The target is an HxlR-type helix-turn-helix domain protein from Levilactobacillus namurensis.

Target sequence: MTTEALEGLRVVQTLVANPRQWRILLCLMNGPQATAALAPAGTSNRWWLTLGALWGLWRHRLIVFHVKQRVWTLSPTGQSLRPVFTAILACTHTENGG

The binder is a nanobody, numbered sequentially along its chain rather than by an antibody scheme.

Starting sequence: EVQLVESGGRLVRTGGSLRLSCAASGFTDRVSLVGWFRQAPGKEREVVAAILIGLDLRWHADFVKGRFTISRDNAKNTVYLQMNSLKPEDTAVYYCAAHVEDYRSGLGTDGQYWGQGTQVTVSS

Modelled complex:
């Protein structure tokens, strides 16, 4: 088992335990998103929790902020998670068949 | 160990100004997200403003926009909340909070830290 595979598994295990980070990554797979789109308006702690989740993803180099456009996108490392989500969706479809 | 200490809270008149400080110590040379919260008696704690220090991104709640400004002293590990045009409704205990990476194990998750709070009282 390669060092890269073990690192990828550890990143996925961390994200599965944090549903806010998982949701952010799924949103960004559909294209760039402004912070306001990821953290809906309000006075609650919701946008603080979303900012915390963004910080974690940024620290792990899974997302990038584009200062001029003021949007977040997946990094190359974050893009590499697409097959994981594709496989999860494929398993969901086989549930219908089986 | 990360510690957050708020200061600057006091009694002021309506229309007055205050500057709150949040001094961080410990793992302070790492990138962090810092926020100001407030809690009035009998109410839920609410987010007032936040700054992501590494990217200098700032957010302010709508109810304080134009009146409060979050900022950072680049030479110090200190985050500020400048409060202008204070109203009696702004009376609350103000807390700072931070997300700081805790490296004590593995691919660490965020450490989240809170200060003890500083009282702001705005009189008529």

The site is largely helical and rich in aromatic side chains. Target Trp47, Trp48, Leu51, Trp55, Trp58 and Arg59 form a helical surface, joined by Phe65 and Trp72 on strands. All structures and effects on binding are computed, reflecting how a predictive model judges the interface rather than any measurement. Each mutant is compared with the reference, the best design so far, which is initially the starting nanobody.

## Mutant 1

What does Y103Q do in CDR3?

Result: The predicted effect is neutral. Binder Tyr103 only grazes target Arg59, so there seems little to lose when glutamine finds no steady partner.

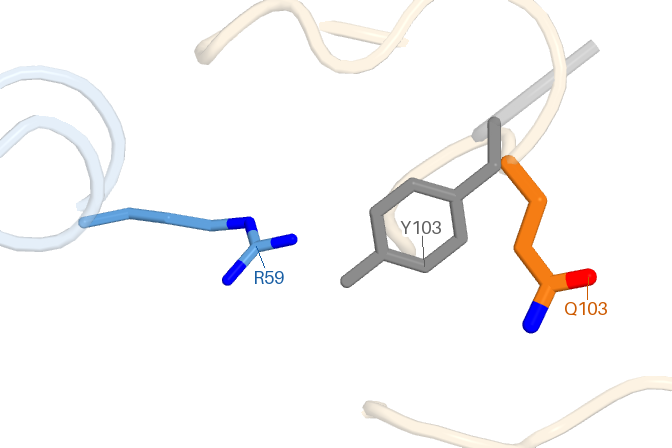
Y103Q beside target Arg59, with the old side chain gray, the new one orange and target residues blue. In every panel, a dashed line is a polar contact in that particular model; the text follows the consensus of the predictions, so the two can differ.

## Mutant 2

How does CDR2 respond to A50S/L52D/G54N?

Result: Predicted affinity falls sharply. In the reference, binder Ala50 rests against target Trp47 and Trp48, and binder Leu52 against target Trp58, which Gly54 brushes. Polar replacements probably suit these rings poorly, but the mutant cannot be placed reliably and no single mutation can be blamed.

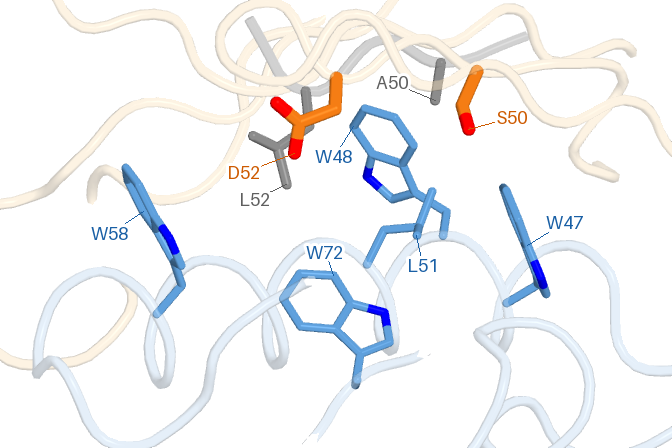
A50S and L52D with target Trp47, Trp48, Leu51, Trp58 and Trp72.

## Mutant 3

Does L107Q in CDR3 make a difference?

Result: Predicted affinity holds about level. Binder Leu107 skims target Val11 and Thr14, and glutamine makes no lasting contact, suggesting that a hydrophobic side chain adds little here.

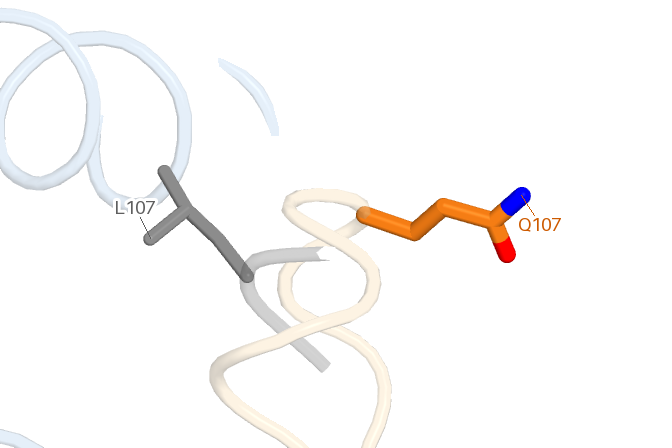
L107Q, with the old binder laid onto the new pose and no target residue close enough to draw.

## Mutant 4

What happens when G54M adds a side chain to CDR2?

Result: The modelled interface deteriorates. Where glycine hardly reaches target Trp58, methionine lies against both Trp55 and Trp58. However, the binder shifts, and its Leu33 and His99 lose target Trp55, which may outweigh the local gain.

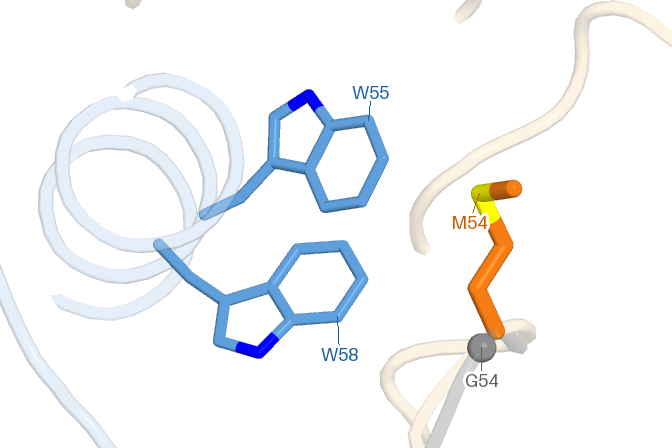
G54M with target Trp55 and Trp58.

## Mutant 5

How does L57I/D110I, spanning CDR2 and CDR3, fare?

Result: The modelled interface is about as good as before. Binder Ile57 keeps target Phe65 and adds Trp72, while Ile110 reaches target Trp55, where aspartate had no steady partner. The pose shifts and other contacts with target Trp47 and Trp55 disappear, so gains and losses may cancel.

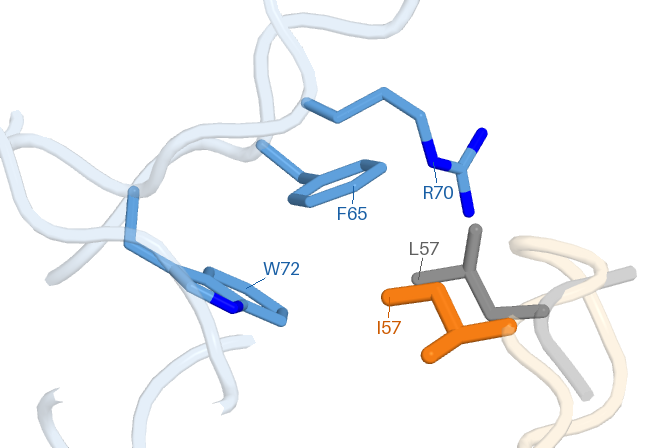
L57I with target Phe65, Arg70 and Trp72.

## Mutant 6

What follows from V31L/G35N/A97K in CDR1 and CDR3?

Result: The predicted effect is strongly negative, and no reliable pose emerges. In the reference, binder Val31 meets target Trp58 and Arg59 and hydrogen-bonds through its backbone to Trp55. Binder Gly35 and Ala97 sit by target Trp48, which larger polar residues might crowd, though the three effects cannot be separated.

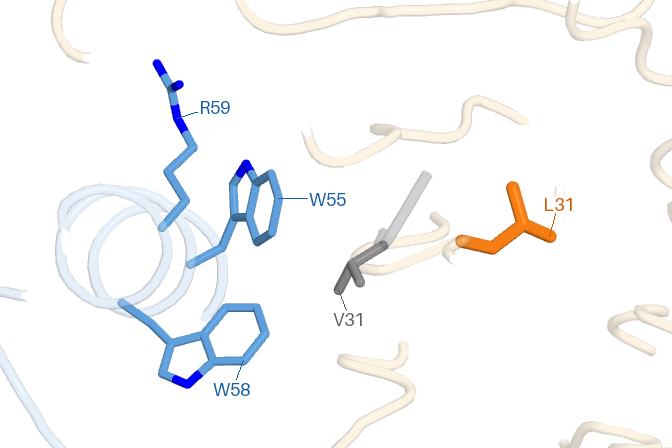
V31L with target Trp55, Trp58 and Arg59.

## Mutant 7

What comes of enlarging two CDR1 neighbours with V34W/G35L?

Result: Predicted affinity falls steeply. Both original residues lightly touch target Trp48. The added bulk may obstruct that ring or disturb the nanobody's fold, but the mutant's placement is too uncertain to tell.

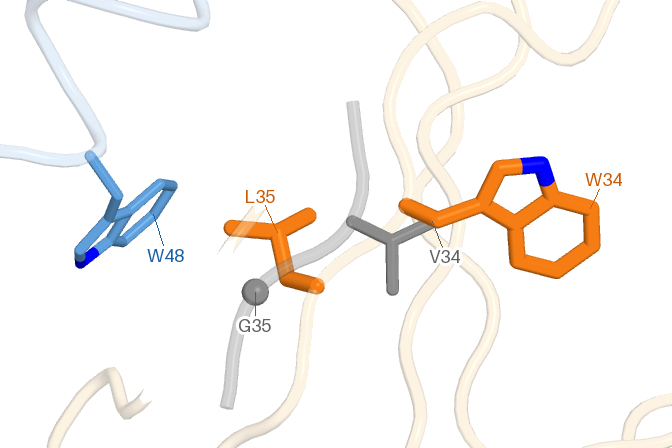
V34W and G35L with target Trp48.

## Mutant 8

Does removing a CDR3 charge with D110N matter?

Result: The predicted effect is negative. Neither side chain holds a steady target contact, so local contacts do not explain it. The binder moves: its Leu107 gains target Thr14 and Gln21, while contacts with target Trp48 and Trp55 are lost.

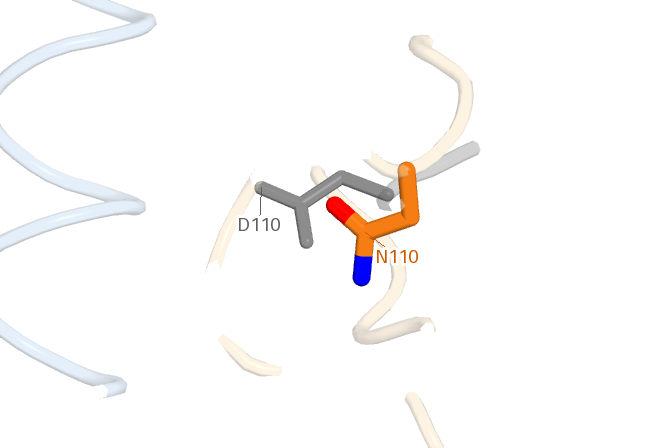
D110N, with the old binder overlaid on the new pose and no target residue near enough to show.

## Mutant 9

How does G35W/G54L/A97V, one mutation in each CDR, turn out?

Result: The modelled interface deteriorates severely, leaving no trustworthy pose. Three small binder residues grow together, Gly35 and Ala97 beside target Trp48 and Gly54 beside target Trp58. Crowding is a plausible cause, although it cannot be assigned to one position.

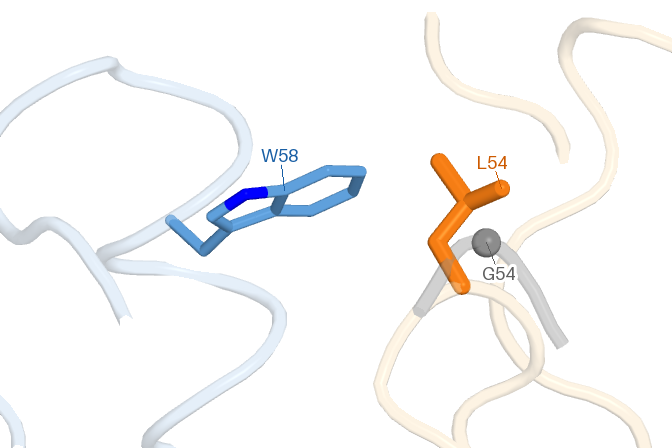
G54L with target Trp58.

## Mutant 10

What is the effect of W59M/V100W in CDR2 and CDR3?

Result: Predicted affinity rises, and this mutant becomes the reference. Binder Met59 keeps the tryptophan's contacts with target Thr35, Trp47 and Leu51 and adds Ala39 and Ala41, perhaps because a flexible chain follows the surface better. The backbones of binder Arg45 and Val47 gain hydrogen bonds to target Asn45. Binder Trp100, like valine, only grazes target Trp55, but a contribution from it cannot be excluded.

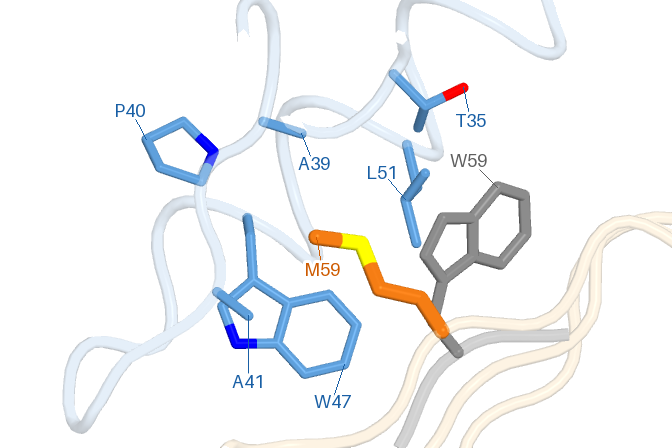
W59M with target Thr35, Ala39, Pro40, Ala41, Trp47 and Leu51.

## Mutant 11

What if S32T/M59W alters CDR1 and restores the CDR2 tryptophan?

Result: Predicted affinity falls. Binder Ser32 lies against target Trp55 and hydrogen-bonds to it, whereas threonine scarcely touches it. Binder Trp59 gives up target Ala39 and Ala41. Either loss could be responsible.

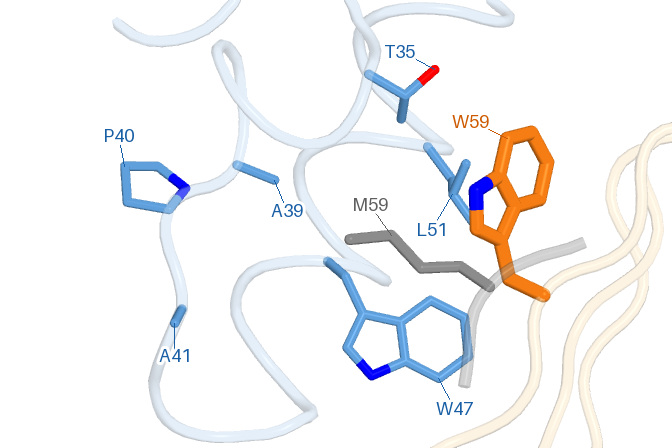
M59W with target Thr35, Ala39, Pro40, Ala41, Trp47 and Leu51.

## Mutant 12

How does A97W, at the base of CDR3, compare?

Result: The effect is predicted to be strongly negative. Tryptophan presses against target Trp48, which alanine only brushes in this reference, but the pose shifts and binder Arg45 and Val47 lose their hydrogen bonds to target Asn45. The large ring seems to push the framework away.

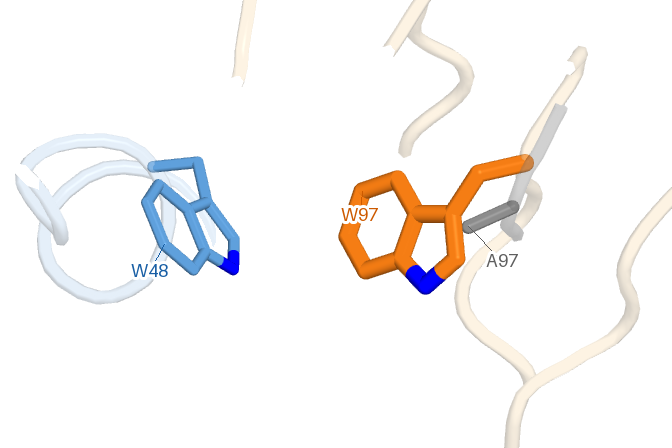
A97W with target Trp48.

## Mutant 13

What does the isomer swap L33I do in CDR1?

Result: The modelled interface deteriorates greatly. Isoleucine still meets target Trp48 and Leu51, yet elsewhere binder Leu52 trades target Trp58 for Leu51, Met59 loses target Ala39, and His99 loses target Trp55. Branching next to the backbone may upset the surrounding fit, though the contacts hardly explain so large a drop.

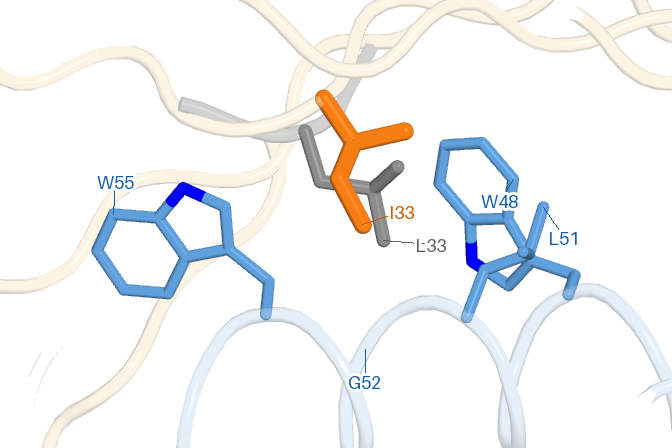
L33I with target Trp48, Leu51, Gly52 and Trp55.

## Mutant 14

How does L55W play out in CDR2?

Result: Predicted affinity falls a long way. Binder Leu55 touches target Trp58, Phe65 and Trp72; tryptophan loses Phe65, and binder Leu52 parts from target Trp58. The double ring may be too bulky for this aromatic cluster.

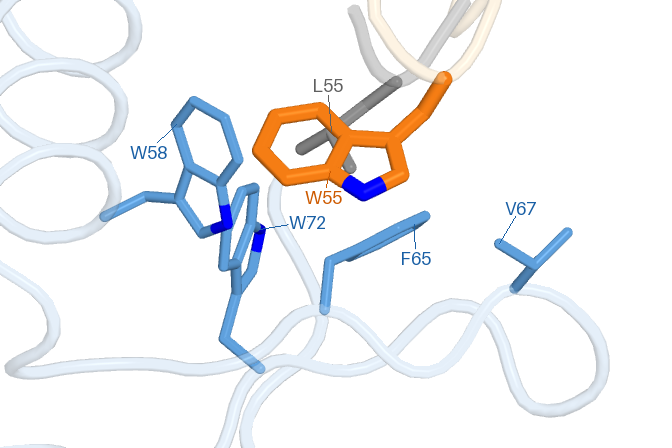
L55W with target Trp58, Phe65, Val67 and Trp72.

## Mutant 15

What happens when L52N puts an amide in CDR2?

Result: There is a large negative predicted effect. Binder Leu52 spans target Trp55 and Trp58, while asparagine keeps only Trp55. A polar amide is probably a poor substitute for hydrocarbon between these rings, since it must shed water without an evident hydrogen-bond partner.

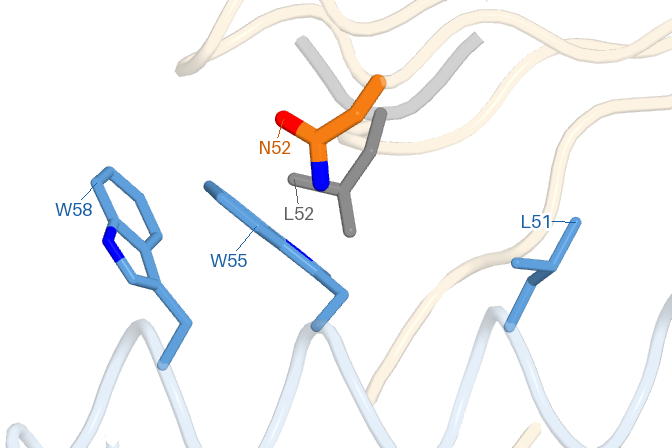
L52N with target Leu51, Trp55 and Trp58.

## Mutant 16

And when a CDR3 mutation joins it, in L52N/G108S?

Result: Again predicted affinity falls sharply. Binder Asn52 lacks target Trp58, and Ser108 loses glycine's faint touch on target Thr14. The pose shifts, breaking the hydrogen bonds to target Asn45. Since L52N alone is so costly, it probably accounts for much of the drop.

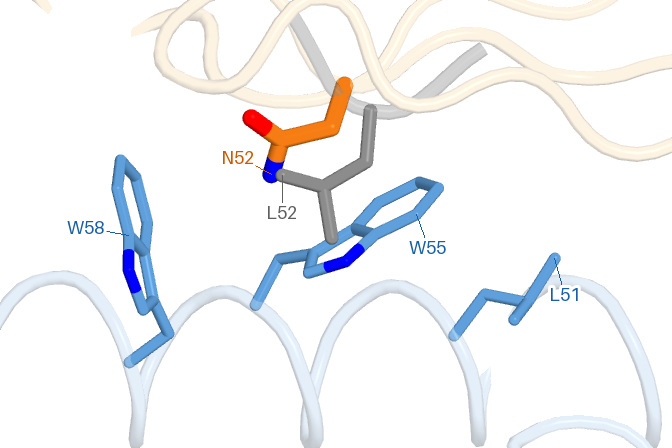
L52N in the double mutant, with target Leu51, Trp55 and Trp58.

## Mutant 17

What happens when L33Q puts an amide in CDR1?

Result: The modelled interface improves, and L33Q joins W59M/V100W in the reference. Glutamine preserves leucine's packing against target Trp48 and Leu51 and adds hydrogen bonds to the backbone of target Trp48 and Gly52. The pose shifts, giving binder Ile53 a backbone hydrogen bond to target Trp55 while some contacts with target Trp55, Trp58 and Arg59 lapse. This amide probably pays its way because it finds partners.

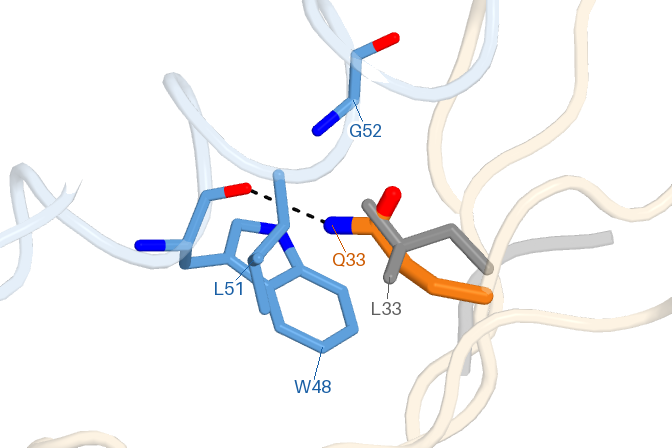
L33Q with target Trp48, Leu51 and Gly52.

## Mutant 18

Where does L55M/Y103E, in CDR2 and CDR3, leave the design?

Result: Predicted affinity is essentially unchanged, so the reference stays. Binder Met55 adds target Phe65 to the Trp58 and Trp72 that leucine now touches, but binder Met59 loses target Thr35. Binder position 103 remains marginal, with glutamate just brushing target His60.

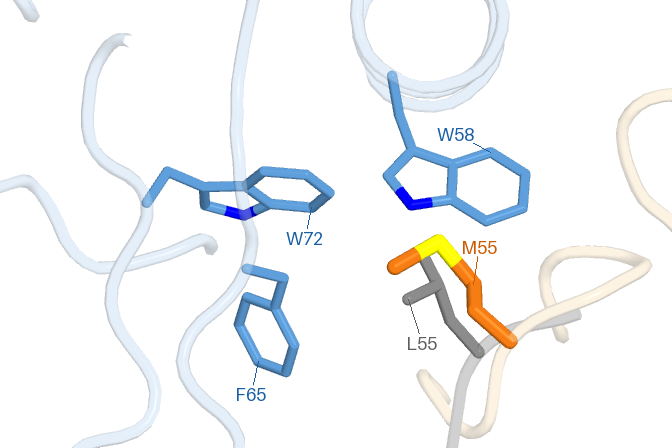
L55M with target Trp58, Phe65 and Trp72.

## Mutant 19

What does R30S/L55F/L57I bring to CDR1 and CDR2?

Result: The predicted effect is positive, and all three mutations are kept. Binder Phe55 engages target Phe65 as well as Trp58 and Trp72, and Ile57 adds target Thr35 to Phe65 and Trp72. Nearby, binder Leu52 reaches target Trp72, and the backbone of binder Asp56 hydrogen-bonds to target Arg70. Binder Ser30, like arginine, only skims target Trp55. Fuller CDR2 packing is a likely explanation, but no mutation can be credited alone.

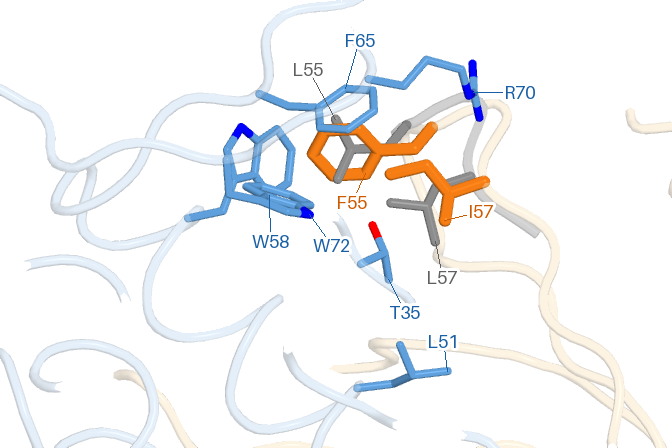
L55F and L57I with target Thr35, Leu51, Trp58, Phe65, Arg70 and Trp72.

## The resulting design

Mutant 19 is the best overall. It carries R30S/L33Q/L55F/L57I/W59M/V100W, and its confidently modelled interface is far better than that of the starting nanobody.

Final sequence: EVQLVESGGRLVRTGGSLRLSCAASGFTDSVSQVGWFRQAPGKEREVVAAILIGFDIRMHADFVKGRFTISRDNAKNTVYLQMNSLKPEDTAVYYCAAHWEDYRSGLGTDGQYWGQGTQVTVSS

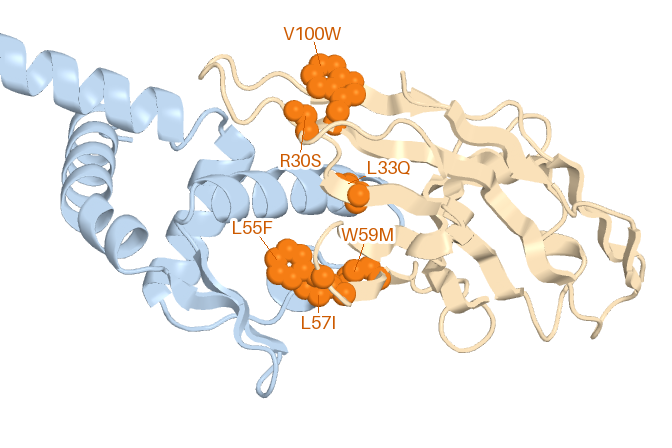
The whole final complex, with the target pale blue, the binder pale orange and side chains that differ from the start as orange spheres.

## What this target wants

The predictions favor hydrophobic CDR2 side chains fitted to the target's aromatic surface. In the best design, binder Leu52 meets target Leu51, Trp55 and Trp72; binder Phe55 and Ile57 together cover target Trp58, Phe65 and Trp72; and the binder's flexible Met59 lies against target Thr35, Ala36, Trp47 and Leu51. The choices at 55, 57 and 59 rest on combined mutations, so each is less certain individually.

Around target Trp48, the predictions favor small binder residues at 35, 50 and 97, with glutamine at 33 to pack and hydrogen-bond at once. The framework contributes too, through Phe37 against target Trp48 and the backbones of Arg45 and Val47 bonded to target Asn45.

They disfavor isoleucine at binder position 33, a polar residue at 52, added bulk at 54, and tryptophan at 55 or 97. A new local contact appears to help only when the rest of the interface gives up little in exchange.